# Changes to a minibinder against an Oceanobacter Hpt domain

The target is an Hpt domain-containing protein from Oceanobacter.

Target sequence: MSSPVHFDADSLKLLKDVMEEEFDELIGLFVADSEERLPVMKAALQQQLAGELMSQAHSFKGASGNVCAVTLSEYNRQLEDHLRSASETSQYDWPLLTRLLDEVETEYLAVRRVIDDGL

Starting binder: MIEILFEDKYELRVAYYRDGELMAYIVLVDEEGNGIYDYAELYDKNGKFVVKIDRERWLKIFLRWLRKQ

In silico complex, binder last:
């Protein structure tokens, strides 16, 4: 099911209200971290470094959640879960993993656009 | 305004109010029980987890709330 929701709006509003001036710094750190992380994930996928990719997805899931980017967090959860399941059987579906990382990147770009337009 | 709801060795749980309305719950966590809170967890008024706030940020937020008391 496709989800047009990038952020949990109620949670984001609460977070912004609670953090006040710290909110902009949090968002800025998230953007910087995400832009360093995505190339690392793409390289790990290309090199079939499943453990590294899983670790990165786990971290990206957490970072996304911390800014209420719920769809981005969910896509990273799906990527992480598929990698974890595949590690149990040593049967990796690399075409699927490629599509999942494409979804992560596409969703990040959508999140970035919303951030750039003003939260 | 902040209301302390619960405190033990490992956590301090508070309710955050704005204009008399409950807005959120905050749980300050001391994982080691050593008197130092390592992070905070933010929950909405319905008890749904929102985010974890690292030590540096929650200290700034909390001090700001104390000033408003």

All structures and effects on binding described here are computed predictions, not measurements.

## Step 1: V50I and K52R

With V50I and K52R, the binder is likely on par with the parent sequence. Both changes lie in strand 5 and preserve its chemistry: I50 rests against target S11 as valine does, and R52, like lysine, only grazes target N66. Binder R57 and I61 pick up contact with target E22, to no evident benefit. Neither change is kept.

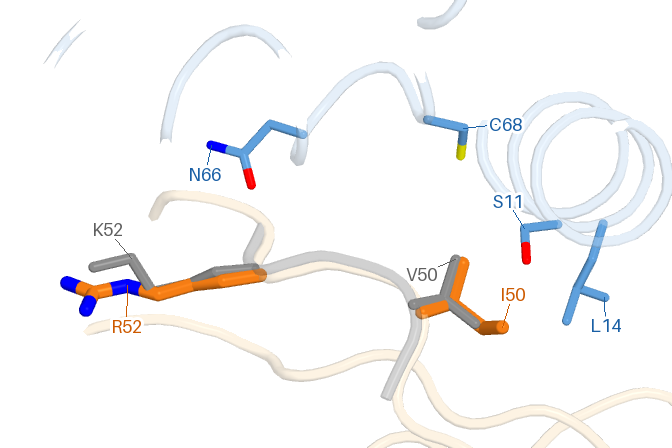
V50I and K52R near target S11, L14, N66 and C68, with old side chains gray, new ones orange and target residues blue. Only one of the repeated predictions is pictured each time, with dashes for its possible hydrogen bonds; the text counts only contacts that most of the models share.

## Step 2: R18I and V51K

With R18I and V51K, the binder is expected to bind far less tightly. The variant has no reliable docked position. In the parent sequence, R18 in strand 2 forms a salt bridge with target D17, and V51 in strand 5 sits against target L15 and N66. Removing the bridge or placing a charge beside leucine could each be responsible. Both are dropped.

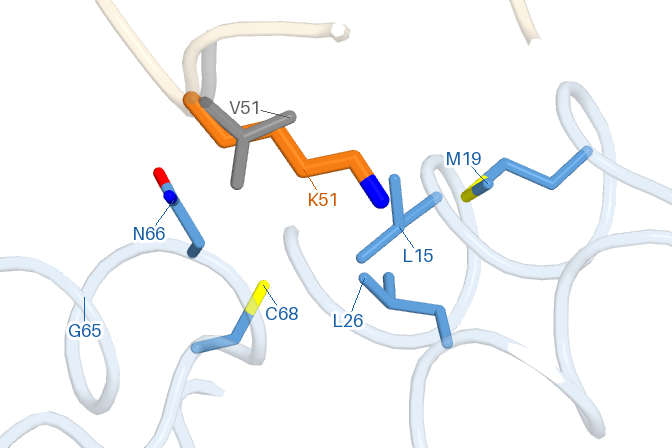
V51K, overlaid on the earlier pose, near target L15, M19, L26 and N66.

## Step 3: M23L and D44G

In the M23L and D44G variant, the predicted hold on the target is weaker. Position 23 in strand 3 and position 44 in a loop only brush target L14, before and after. Binder W65 loses contact with target V18, so the cost may be indirect. The parent sequence stays.

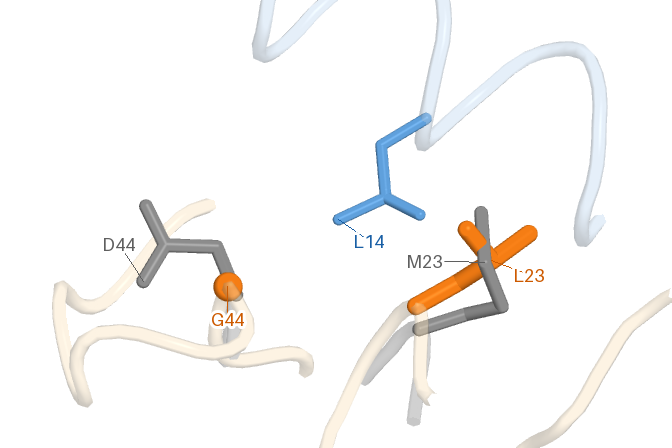
M23L and D44G beside target L14.

## Step 4: D44T and K60R

The predicted effect of D44T and K60R on affinity is strongly detrimental. No dependable pose emerges. K60, in the binder's helix, originally forms a salt bridge with target E22, and arginine retains the charge for it, while D44 hardly reaches the target. These contacts do not explain the loss, and both changes are discarded.

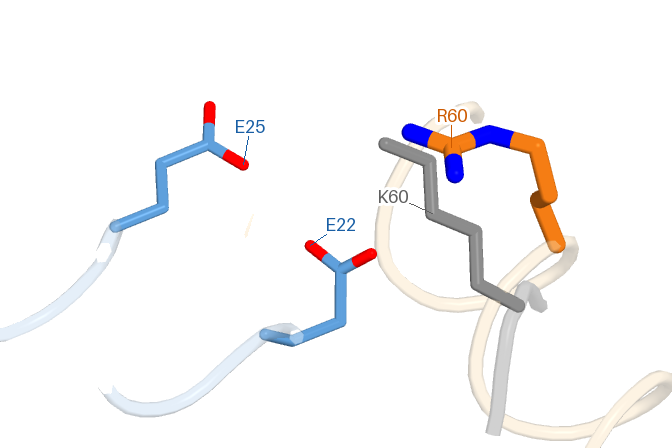
K60R, overlaid on the earlier pose, near target E22 and E25.

## Step 5: K48Q and V51Y

For K48Q with V51Y, the computed result is a large loss in binding relative to the parent sequence. The docking becomes uncertain. Glutamine lacks the charge that pairs loop residue K48 with target D8, and tyrosine is much bulkier than the valine beside target L15 and N66. This step cannot separate the two, and neither is kept.

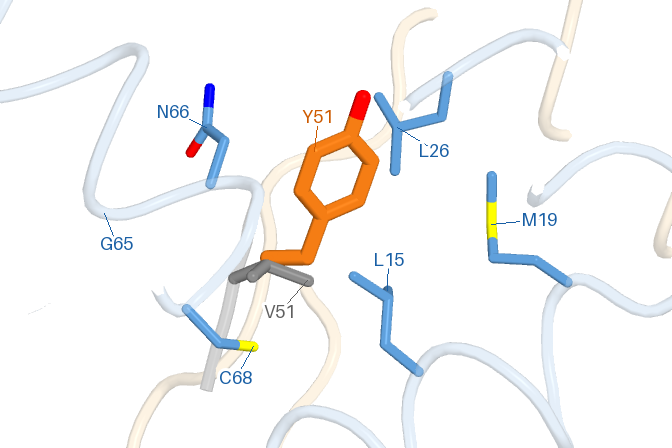
V51Y near target L15, M19, L26 and N66.

## Step 6: L42M and V51Y

The binder bearing L42M and V51Y is predicted to engage the target far less tightly than the parent sequence. Again it finds no settled pose. L42, in strand 4, normally lies against the target's hydrophobic L14, L15 and V18. Methionine is also hydrophobic, though more flexible, and suspicion falls on the recurring tyrosine. Both are dropped.

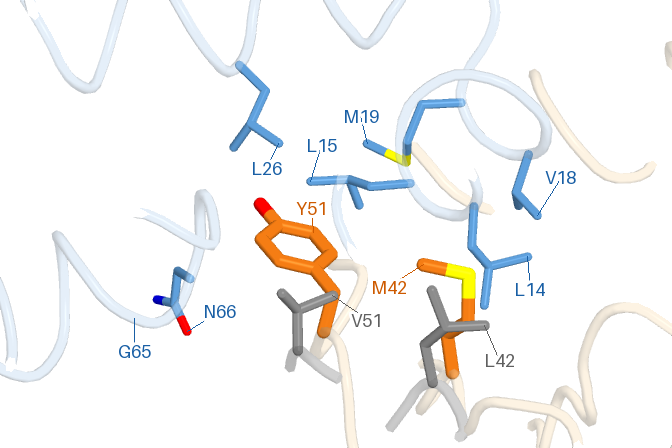
V51Y and L42M near target L14, L15, V18 and N66.

## Step 7: R18Y and A24G

R18Y and A24G likely make a much poorer binder than the parent sequence. Its placement is unreliable. Tyrosine cannot reproduce the salt bridge from R18 to target D17. Glycine removes the methyl group that A24 presents to target L14 and may also loosen strand 3. Either could matter, and neither is retained.

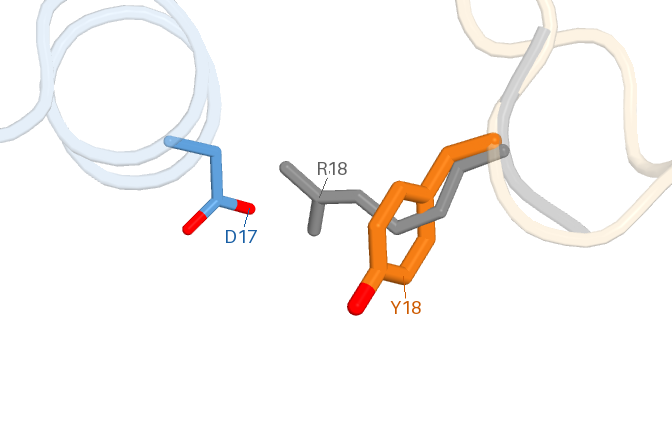
R18Y, overlaid on the earlier pose, beside target D17.

## Step 8: V51Y

With V51Y alone, the binder is expected to bind far less tightly. This change suffices to unsettle the pose, so steps 5 and 6 say little about K48Q or L42M. Together with step 2, it suggests that the space by target L15 and N66 suits a compact, nonpolar side chain. V51 stays.

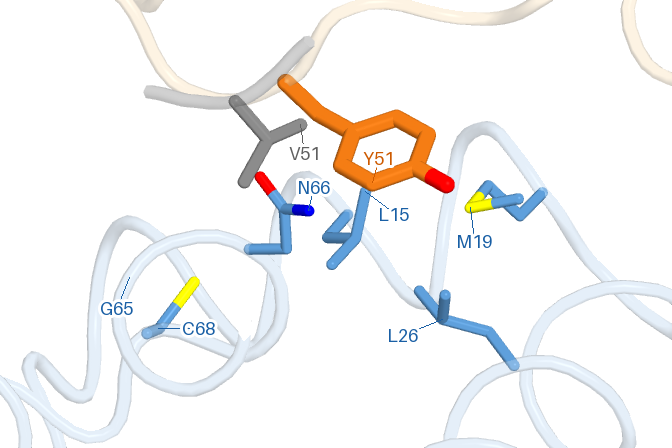
V51Y near target L15, G65, N66 and C68.

## Step 9: D44Y and V50T

In the D44Y and V50T variant, the modelled hold on the target is much weaker. No clear pose remains. Threonine makes the contact with target S11 more polar at nearly the same size, while tyrosine puts a ring in the loop near target L14. Every variant replacing binder D44 has lost ground so far, though always with a second change. Both are discarded.

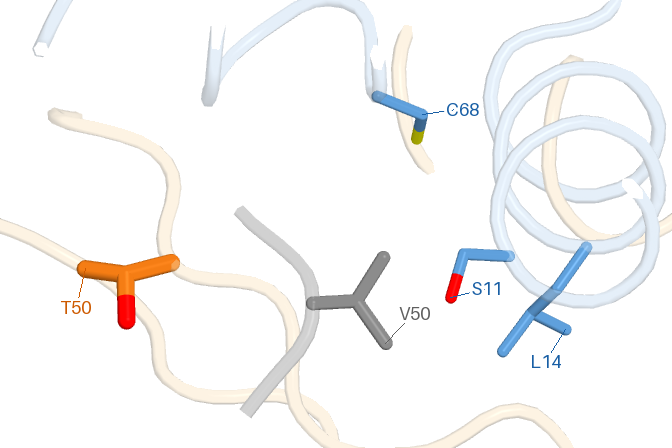
V50T, overlaid on the earlier pose, near target S11, L14 and C68.

## Step 10: A24E

The expected effect of A24E on affinity is severely detrimental. The binder cannot be placed with confidence. Glutamate replaces a small nonpolar contact to target L14 with a long acidic side chain near target D17, so crowding and charge repulsion are both plausible. A24 stays.

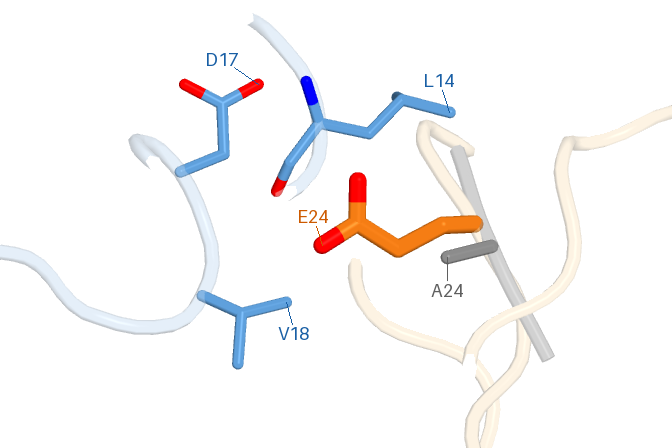
A24E near target L14, D17 and V18.

## Step 11: L42I

For L42I, predicted binding shows a large loss relative to the parent sequence. Even this isomer leaves the pose unresolved. Isoleucine branches closer to the backbone, which suggests that the fit against target L14, L15 and V18 depends on shape as well as hydrophobicity. L42 stays.

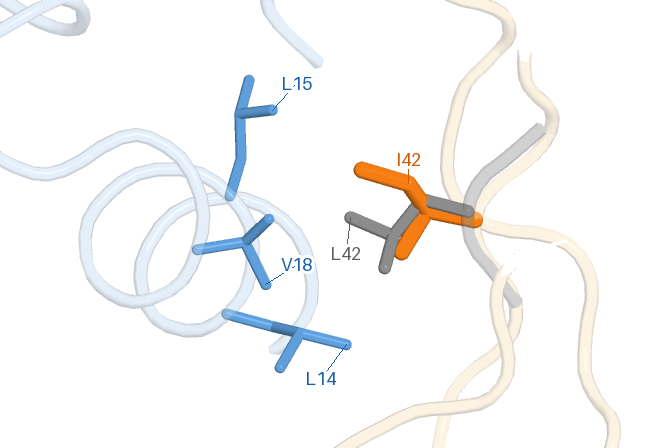
L42I near target L14, L15 and V18.

## Step 12: V50A and W65M

The binder bearing V50A and W65M is predicted to engage the target far more tightly than the parent sequence. A50 keeps the contact with target S11 and adds a hydrogen bond to it through the binder's backbone. In the helix, W65 touches target V18, whereas flexible M65 reaches V18, M19 and E22.

The pose shifts. Binder V51 trades target L15 for C68, I53 meets target N66, and the backbone of D54 hydrogen-bonds to N66. Binder K48 loses its bridge to target D8, and R57 leaves target M19. Smaller side chains may let the binder seat more closely, but neither change can be credited alone. Both enter the parent sequence.

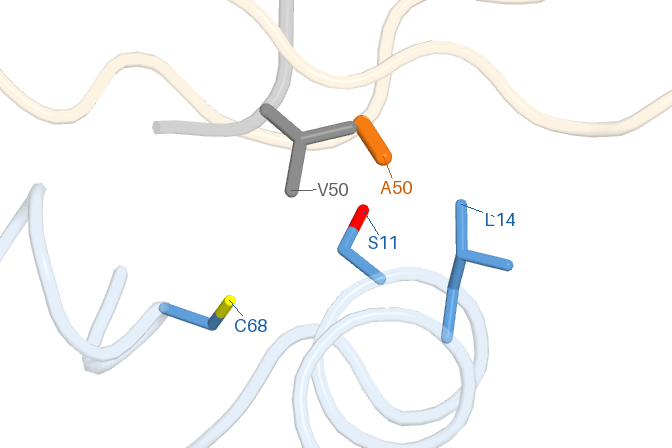
V50A near target S11, L14 and C68.

## Step 13: D44G

D44G alone likely gives a much poorer binder than the new parent sequence. The residue still only skims target L14, but the pose moves: binder I53 and D54 lose target N66, while V51 and I53 meet target L15. Since glycine, threonine and tyrosine all accompany losses, the aspartate may support the binder's own loop. D44 stays.

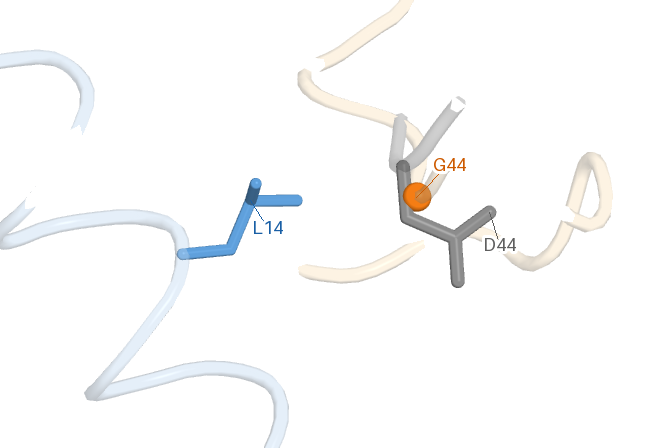
D44G beside target L14.

## Step 14: Y43Q

With Y43Q, the binder is expected to bind far less tightly. Both side chains at this strand 4 position make only marginal contact with target L14, yet binder I53 loses target N66 and K68 no longer lies against target E22. Direct contacts do not explain this; the ring may brace the binder's fold. Y43 stays.

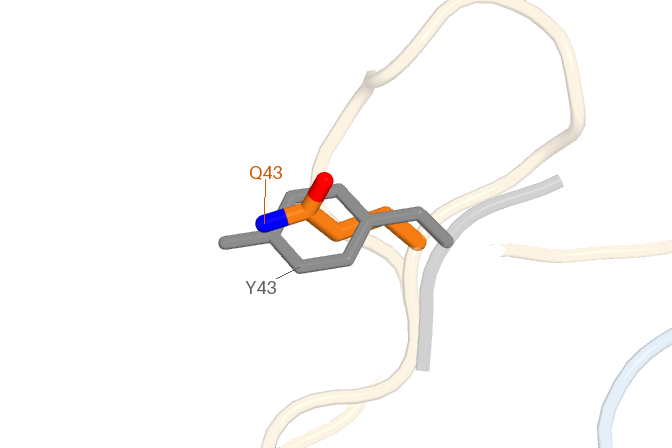
Y43Q, with no target residue close enough to draw.

## Step 15: R55T

In the R55T variant, the predicted hold on the target is essentially unchanged. Loop residue R55 touches target S59 and hydrogen-bonds to its backbone, but sits near the like charge of target R37. Threonine gives up all of this and hydrogen-bonds to target N66, while binder W58 gains a bond to the backbone of target L26. Gains and losses seem to cancel, and R55 stays.

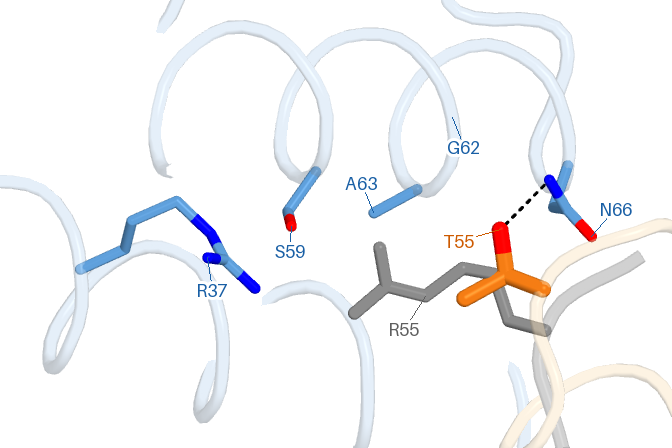
R55T near target R37, S59, A63 and N66.

## Step 16: F49V and K68L

The computed effect of F49V and K68L on affinity is strongly detrimental. In its loop, V49 reaches target D10 and S11, where phenylalanine has no stable contact. At the helix end, however, leucine forfeits K68's salt bridges to target E21 and E22. Binder A24, A50 and V51 also slip off target L14, S11 and N66, respectively. Neither change is kept.

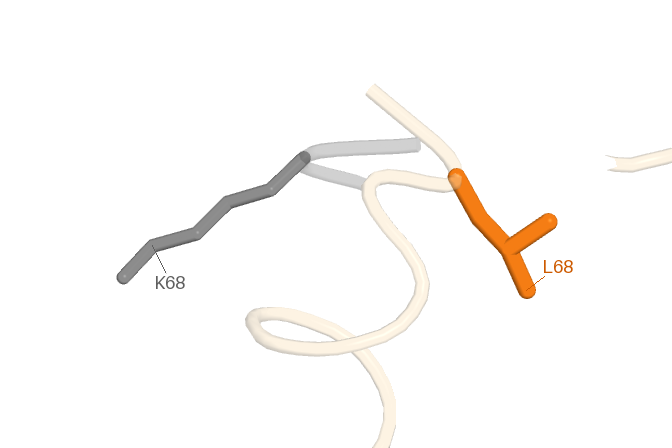
K68L, with the old binder overlaid on the new pose and no target residue close enough to draw.

## Step 17: K52V and K68A

For K52V with K68A, the modelled result is a large loss in binding relative to the parent sequence. Position 52 stays peripheral to target N66, while alanine loses the bridges to target E21 and E22. The pose shifts, pulling binder I53 and D54 from target N66 and Y16 from target V18. Losing K68's charge is a plausible cause shared with step 16, although it is never tested alone. Both are dropped.

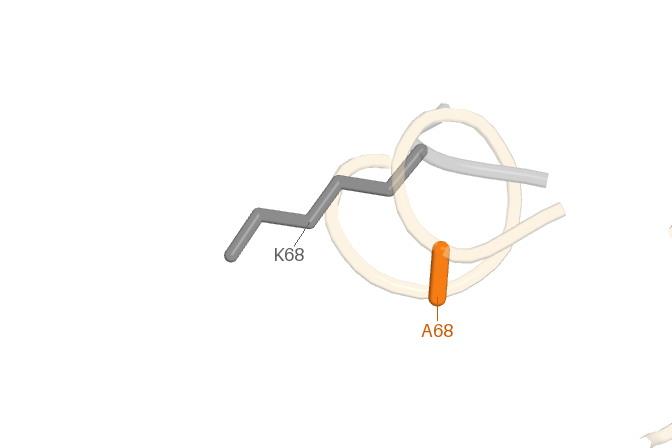
K68A, with the old binder overlaid on the new pose and no target residue close enough to draw.

## Step 18: W58H

The binder bearing W58H is predicted to engage the target more tightly than the parent sequence. In the helix, W58 contacts target L26, L29, F30, D33, A63 and N66. Histidine gives up F30 and D33, keeps the rest and hydrogen-bonds to N66. Binder I53 leaves N66, but K52's backbone bonds to it, and Y16 bonds to the backbone of target V18. A smaller, polar ring seems to suit this partly polar site. The change is kept.

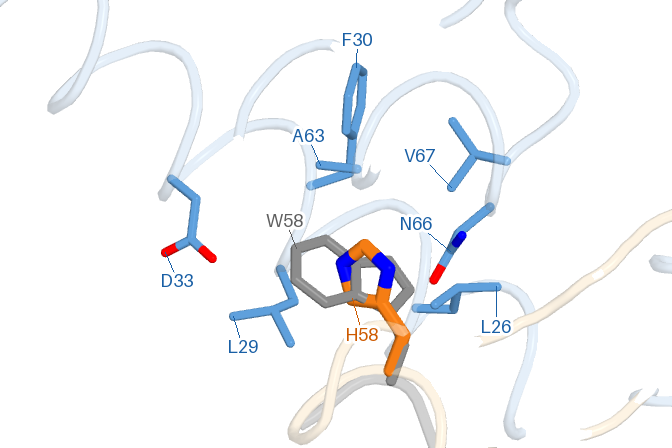
W58H near target L26, L29, F30, D33, A63 and N66.

## What the predictions favor

The best design carries V50A, W58H and W65M. Its modelled interface is confident, and it is predicted to bind far better than the starting binder.

Final binder: MIEILFEDKYELRVAYYRDGELMAYIVLVDEEGNGIYDYAELYDKNGKFAVKIDRERHLKIFLRMLRKQ

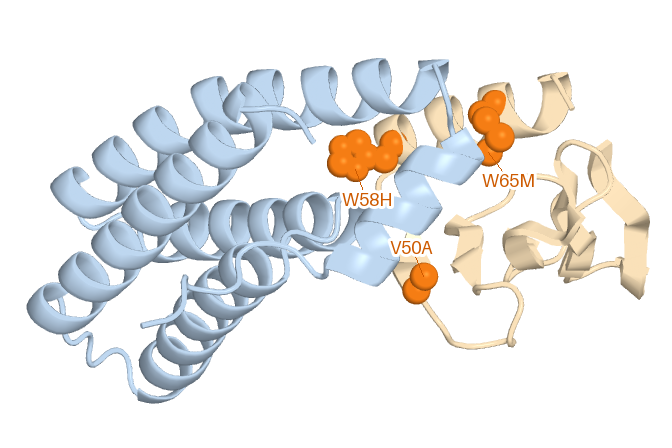
The final complex, with the target pale blue, the binder pale orange and the changed side chains as orange spheres.

The predictions favor closely fitted nonpolar side chains over target L14, L15, V18 and M19, supplied by binder A24, L42, F62 and M65. Strand 5 does best with compact residues: A50 at target S11, and V51 at target N66 and C68. Target N66 is a center of hydrogen bonding, served by binder H58 and the backbones of K52, D54 and R55.

Positive charges complement the target's acidic residues. In the final model, binder R18 pairs with target E20, R57 with D33, R64 with E25 and K68 with E22, although none of these bridges is tested in isolation.

The predictions argue against bulk at binder position 51, an acid at 24, isoleucine at 42 and, less certainly, removing the charge at 18 or 68. They also favor preserving binder Y43 and D44, which appear to matter despite scarcely meeting the target.